A tyrosine on one of the target's helices stands out at this site, offering a binder both a broad ring to lean on and a hydroxyl for hydrogen bonding. The target is a SpoU-type tRNA/rRNA methyltransferase domain-containing protein from Alphaproteobacteria, and the binder is a 79-residue minibinder.

Target sequence: MQGYFGVGLEKSSKPMNAGNLFRTAHAFGASFLFTVSAVYSVNKAKSDTSAAPRNIPWYDFSSAGDLKLPGGCVLVGVEFVEDALELPVFRHPSNAAYILGPEIGSLSPEILQRCRHVVKIPSSFCLNVATTGAIVLYDRIRTLGNYGERPVSTTGESLPPLEHIQGVPPISRKPKK

Starting design: QNPYEDFQEFLELLQDFFQGLLSDDPEEFVEYFKKLLKSKKFSKADKKIMLWLGKNNLGRTSEIFEDVFEGLEEIAEDQ

Co-folded model of the target and the binder:
């Protein structure tokens, strides 16, 4: 019953974080990747994922107005706003494009207006963009992939709003060379 | 512990696991996956998904992964 999905990033300013998100999306079996209004070299971010055996299409849209999705694909924003649905109760569309905002800042009003759904992770701590994407995609494969019920009850009270969602990226630790 | 705190612990375990998955360091992945296996917050289904992610997206790069995956499949079956 699981359809296809794509993963996109609006206003990315840090190639390493974009690369990590897109490597994560590739690992989960994304059908396509996209960027909207990226402020850095897209080719650098593409090279960070180029070692994968399965290359997938990558689309670069200069602006929110240029964003084009396949017919029947539902745009899902991942953003901590008051009106967003909490991930534990979110029903993933079979054919979806998930779009995340930059590490500093948020999805533009233009992108949010185009989203059929906006989902938030009710976390009490900061999540970087790649981890946020991974958690959303994990929940998708878990719930649509016929792997049974969600592993953790979400019947508790709603989480308090986070003050700095995705505003403070974690420090990269790749010193092994 | 209340459901809100349980969910936050679940998120922390996921965050650690995905850090390990992205690190390209097999020992780091194994460490976080074993920590996840000991948690009652993850069912057999969750462990199968995460084993699949490890096997397919990091590749089979070393004997450490093969030994670990064989053992993890048996432990996940018992959960």

All structures and binding effects here come from computation, not measurement.

The tyrosine is target Y138, and helices 1 and 3 of the starting binder meet around it. Helix 1 also covers target I135 and the loop from I121 to F125. Each mutant is made from and compared with the working design, meaning the best so far.

## L11M

Problem: What is the predicted binding consequence of L11M?

Solution: Decline. The drop is large. Binder L11, on helix 1, nestles among target I121, S123, F125 and I135, whereas the methionine mutant cannot be placed reliably. Both side chains are hydrophobic, so the pocket probably depends on leucine's branched shape.

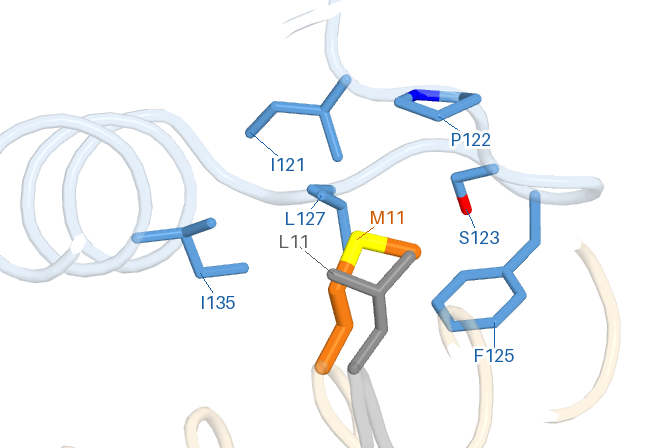
L11M beside target I121, S123, F125 and I135, with the old side chain gray, the new one orange and target residues blue. Each close-up shows one of several predicted models, with close polar atoms joined by dashes; some don't hold up in repeat predictions, and the text doesn't count them.

## M50W

Problem: How is M50W expected to affect binding?

Solution: Unfavorably: predicted binding suffers. Binder M50, on helix 3, rests against target Y138. With tryptophan the binding arrangement becomes uncertain, perhaps because the double ring is too bulky for the space beside the tyrosine.

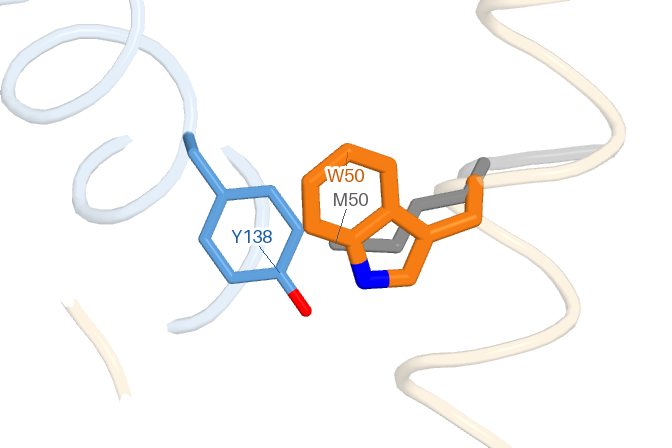
M50W beside target Y138.

## F7Y

Problem: Is F7Y predicted to harm or help the complex?

Solution: It helps in the prediction, and joins the working design. Either ring at this helix 1 position lies against target P88 and P122. The binder shifts, however, bringing its F10 onto target Y138 and its N56 against target A27, with a hydrogen bond to that residue's backbone. The new hydroxyl has no evident partner, so the gain may come from this repositioning.

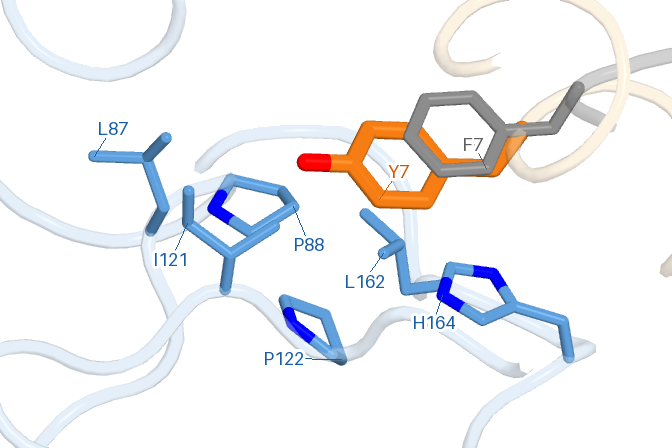
F7Y near target L87, P88, I121 and P122, with the old binder laid onto the new pose.

## D16M

Problem: In which direction does D16M push predicted binding?

Solution: Nowhere; it stays about level. Neither aspartate nor methionine at this helix 1 position keeps in touch with the target, although the binder moves. The added hydrophobic surface apparently has nothing to cover, and D16 stays.

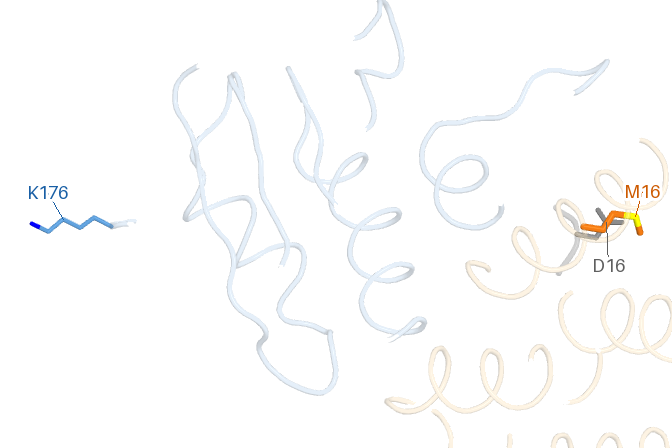
D16M with target K176.

## L53E

Problem: Does L53E cost anything in predicted binding?

Solution: Yes, a great deal. Binder L53, on helix 3, covers target A27 and F28, while glutamate reaches only F28. The likely penalty is a charge pressed against a nonpolar patch. As the binder shifts, its Y7 meets target V152 and its F10 meets target P151, but these do not compensate.

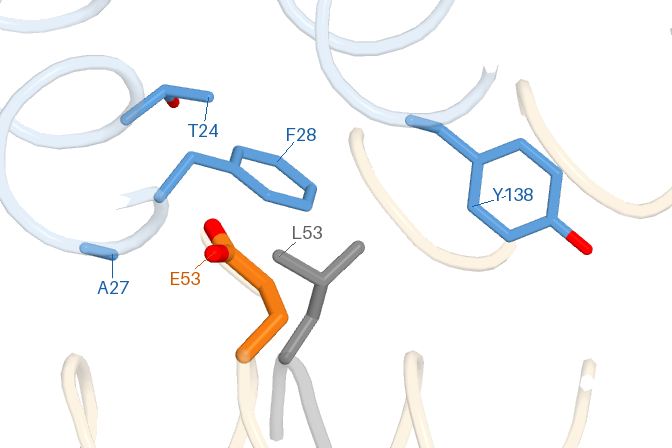
L53E near target T24, A27, F28 and Y138.

## Y7M

Problem: The Y7M mutant is predicted to bind better than the working design: agree or disagree?

Solution: Disagree; its predicted binding is far worse. Binder Y7 lies against target P88 and P122, and with methionine no dependable arrangement emerges. Prolines pair well with flat aromatic faces, which may be what the flexible chain fails to supply.

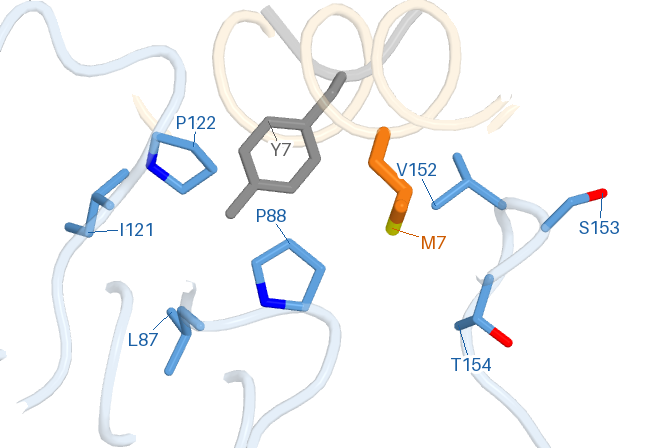
Y7M near target L87, P88, I121 and P122.

## Y4I

Problem: What verdict describes the predicted effect of Y4I on binding?

Solution: None. Binder position 4, near the start of helix 1, makes no lasting target contact as tyrosine or isoleucine. The binder shifts without clear benefit, and the working design keeps Y4.

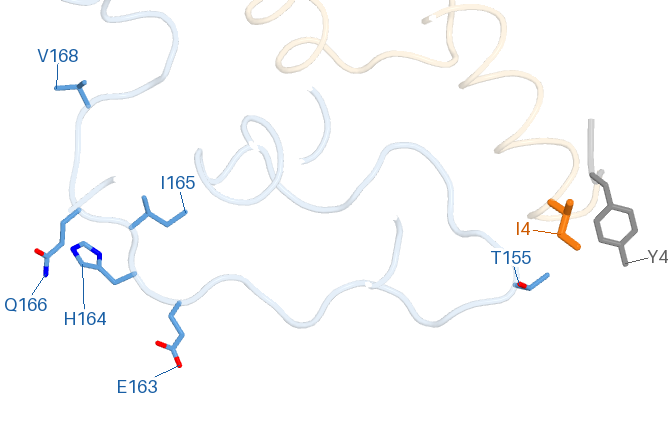
Y4I with target T155, E163, H164 and I165.

## G59M

Problem: How is the computed effect of G59M best characterized?

Solution: Neutral: predicted binding is essentially unaltered. Neither glycine nor methionine at this helix 3 position engages the target steadily. The binder moves and its F10 leaves target Y138, apparently at little cost. The change is not kept.

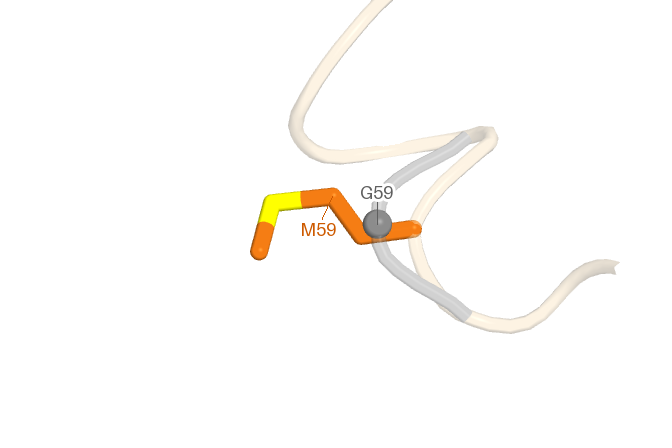
G59M, with no target residue close enough to draw.

## Y7H

Problem: Is Y7H harmful or helpful to the modelled complex?

Solution: Harmful, and greatly so. Binder Y7 spans target P88 and P122, but the histidine mutant has no trustworthy placement. Histidine is aromatic, yet smaller and more polar in its ring. Since methionine also fails, the prolines seem to prefer the six-membered ring shared by phenylalanine and tyrosine.

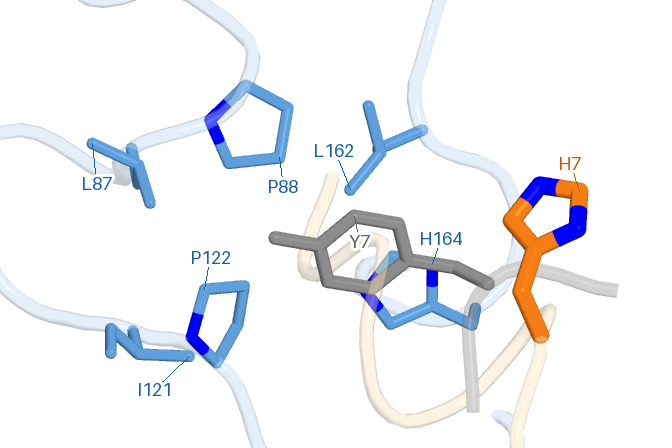
Y7H near target P88 and P122, with the mutant laid onto the earlier design's pose.

## Y4E

Problem: Which way does Y4E move predicted binding?

Solution: Neither way; it stays put. Glutamate, like the tyrosine it replaces, finds no steady partner on the target. Binder position 4 accepts aromatic, aliphatic and acidic side chains, as might be expected outside the interface. Y4 remains.

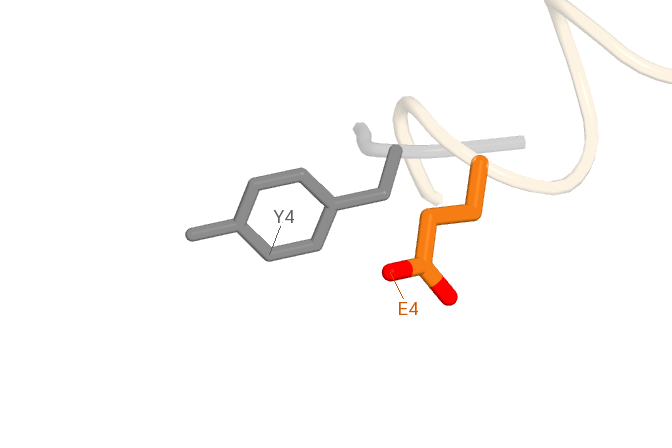
Y4E, with the old binder laid onto the new pose and no target residue near enough to draw.

## L11D

Problem: Does L11D carry a cost in predicted binding?

Solution: Yes, a heavy one. Binder L11 fills the pocket of target I121, S123, F125 and I135. The mutant docks differently, with its aspartate forming a salt bridge to target R23. Burying a charge in the original pocket is probably too costly, and the new ion pair does not make up the loss.

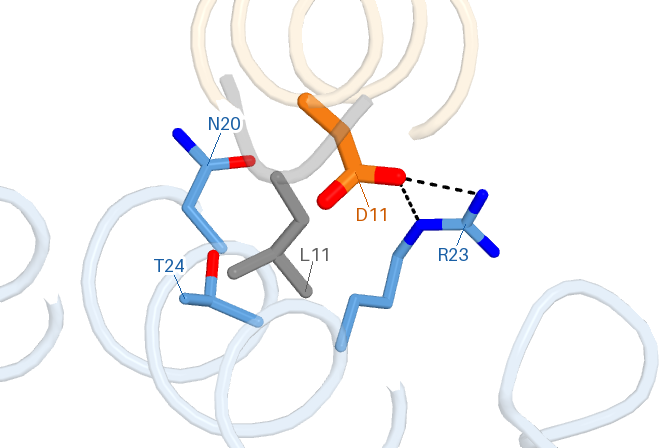
L11D near target N20, R23 and T24, with the old binder laid onto the new pose.

## M50L

Problem: The M50L mutant is predicted to bind better than the working design: agree or disagree?

Solution: Agree; predicted binding improves, and the change is carried forward with F7Y. Leucine touches target Y138 just as methionine does. The binder resettles, with its Q15 reaching target L127 and its N57 reaching target A27, while its F10 and N56 let go of target Y138 and A27, respectively. Given the decline with tryptophan, a compact hydrophobic side chain may seat helix 3 best.

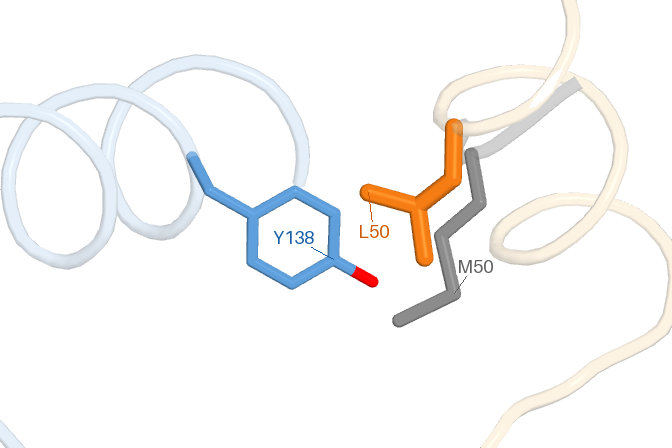
M50L beside target Y138.

## N57F

Problem: What does N57F mean for predicted binding?

Solution: Improvement. The change enters the working design. Binder N57, on helix 3, touches only target A27, whereas phenylalanine extends across R23, T24 and A27, plausibly covering their nonpolar portions. In the adjusted pose, binder W52 meets target F28 and I141, and binder F10 returns to target Y138. Binder R60 also no longer sits near target R23, which may ease repulsion between their positive charges.

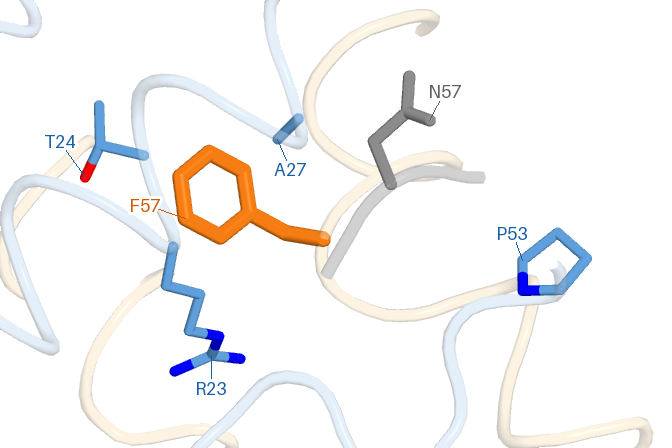
N57F near target R23, T24 and A27.

## Q8S

Problem: What effect is Q8S expected to have on binding?

Solution: An unfavorable one: predicted binding weakens. Binder Q8, on helix 1, lies along target S123 and S124, hydrogen bonding to the backbone of P122 and S124 and to the S124 side chain. Serine keeps only the side-chain bond, probably for lack of reach. Binder Y4 gains a hydrogen bond to target E86, but binder F10 loses touch with target R142.

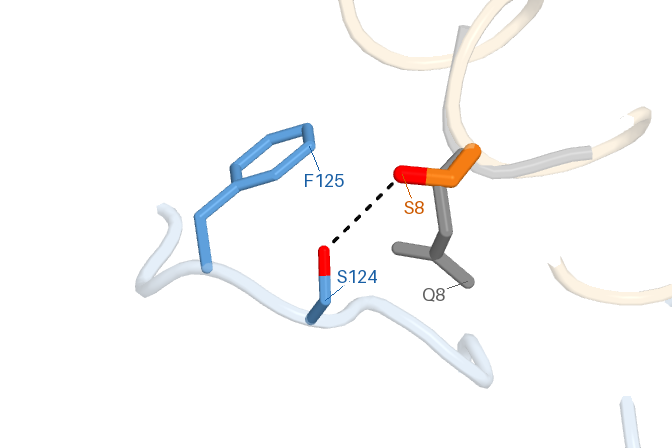
Q8S near target S124 and F125, with the old binder laid onto the new pose.

## Q8H

Problem: Does Q8H harm or help the predicted complex?

Solution: It harms it. Histidine keeps the hydrogen bond to the backbone of target P122 and still touches S124, but loses glutamine's bonds to S124 and its contact with S123. Serine and histidine each preserve part of the network, suggesting that it takes glutamine's flexible amide to complete it.

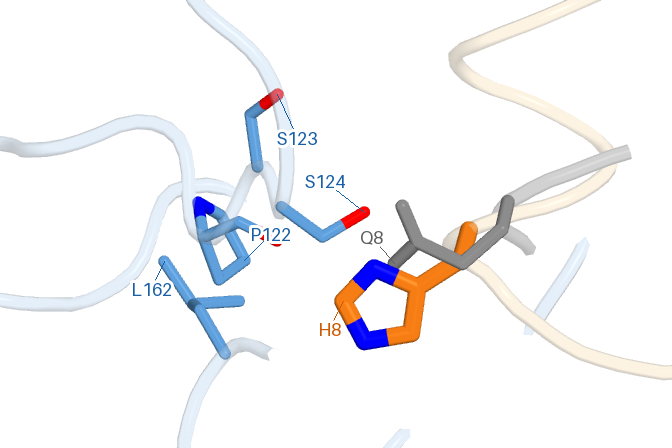
Q8H near target P122, S123 and S124, with the old binder laid onto the new pose.

## L11Y

Problem: In which direction does L11Y push computed binding?

Solution: Downward. Tyrosine retains leucine's contacts with target I121 and I135, but trades S123 and F125 for L87, P88 and P122. The binder shifts, and its Q8 loses target S123 along with the backbone hydrogen bonds to P122 and S124. The larger ring seems to fit only by disturbing this neighbor.

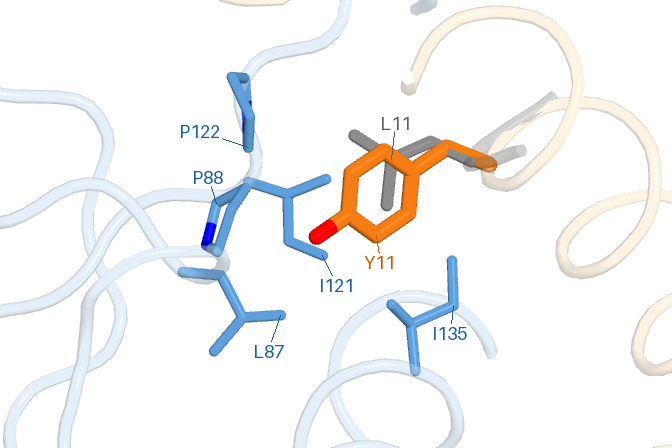
L11Y among target L87, P88, I121, P122 and I135, with the old binder laid onto the new pose.

## N56K

Problem: Does N56K cost anything in modelled binding?

Solution: No; predicted binding holds about level. In the working design, N56 on helix 3 again touches target A27 and hydrogen bonds to its backbone. Lysine keeps the contact without the bond, and binder W52 parts from target F28 and I141. The contacts do not explain why these losses matter so little. N56 stays.

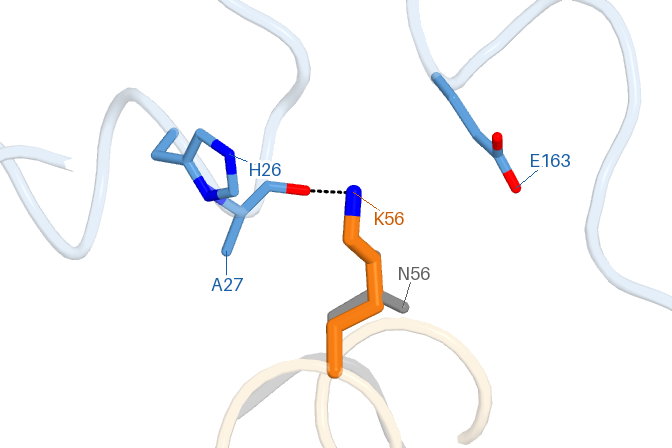
N56K near target H26, A27 and E163, with the old binder laid onto the new pose.

## E12Q

Problem: The E12Q mutant is predicted to bind better than the working design: agree or disagree?

Solution: Disagree; the prediction is about equal. Glutamate and glutamine at this helix 1 position both lean on target F125, so the charge seems unimportant. Binder A45 and I49 pick up target Y147 without clear benefit, and E12 stays.

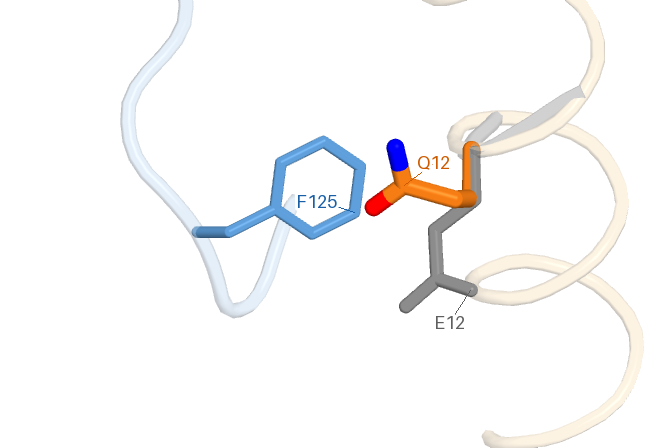
E12Q beside target F125, with the old binder laid onto the new pose.

## What the target wants

The best design overall carries F7Y, M50L and N57F. It is predicted to bind far better than the starting design, with a confidently modelled interface.

Final design: QNPYEDYQEFLELLQDFFQGLLSDDPEEFVEYFKKLLKSKKFSKADKKILLWLGKNFLGRTSEIFEDVFEGLEEIAEDQ

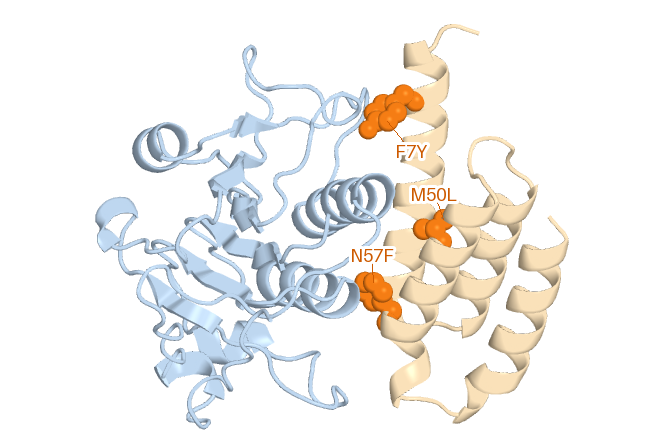
The final complex, with the target pale blue, the binder pale orange and the side chains changed by F7Y, M50L and N57F as orange spheres.

On binder helix 1, the predictions favor tyrosine at position 7 against target P88 and P122, glutamine at 8 to hydrogen bond with the target loop, and leucine at 11 in the adjoining pocket. On helix 3, they favor leucine at 50 beside target Y138, leucine at 53 against target F28, and phenylalanine at 57 across target R23, T24 and A27.

Binder L14 and F18 add hydrophobic contact around target I135 and Y138, while binder D24 and D46 form salt bridges with target R23 and R142, respectively, though no mutant tests these positions. The changes tried at binder positions 4, 12, 16, 56 and 59 make little predicted difference.

The predictions argue against a negative charge at binder position 11 or 53, a bulky ring at 11 or 50, methionine or histidine at 7, and serine or histidine at 8. Even methionine fares badly at 11, so they favor matching each pocket's shape as well as its hydrophobic character.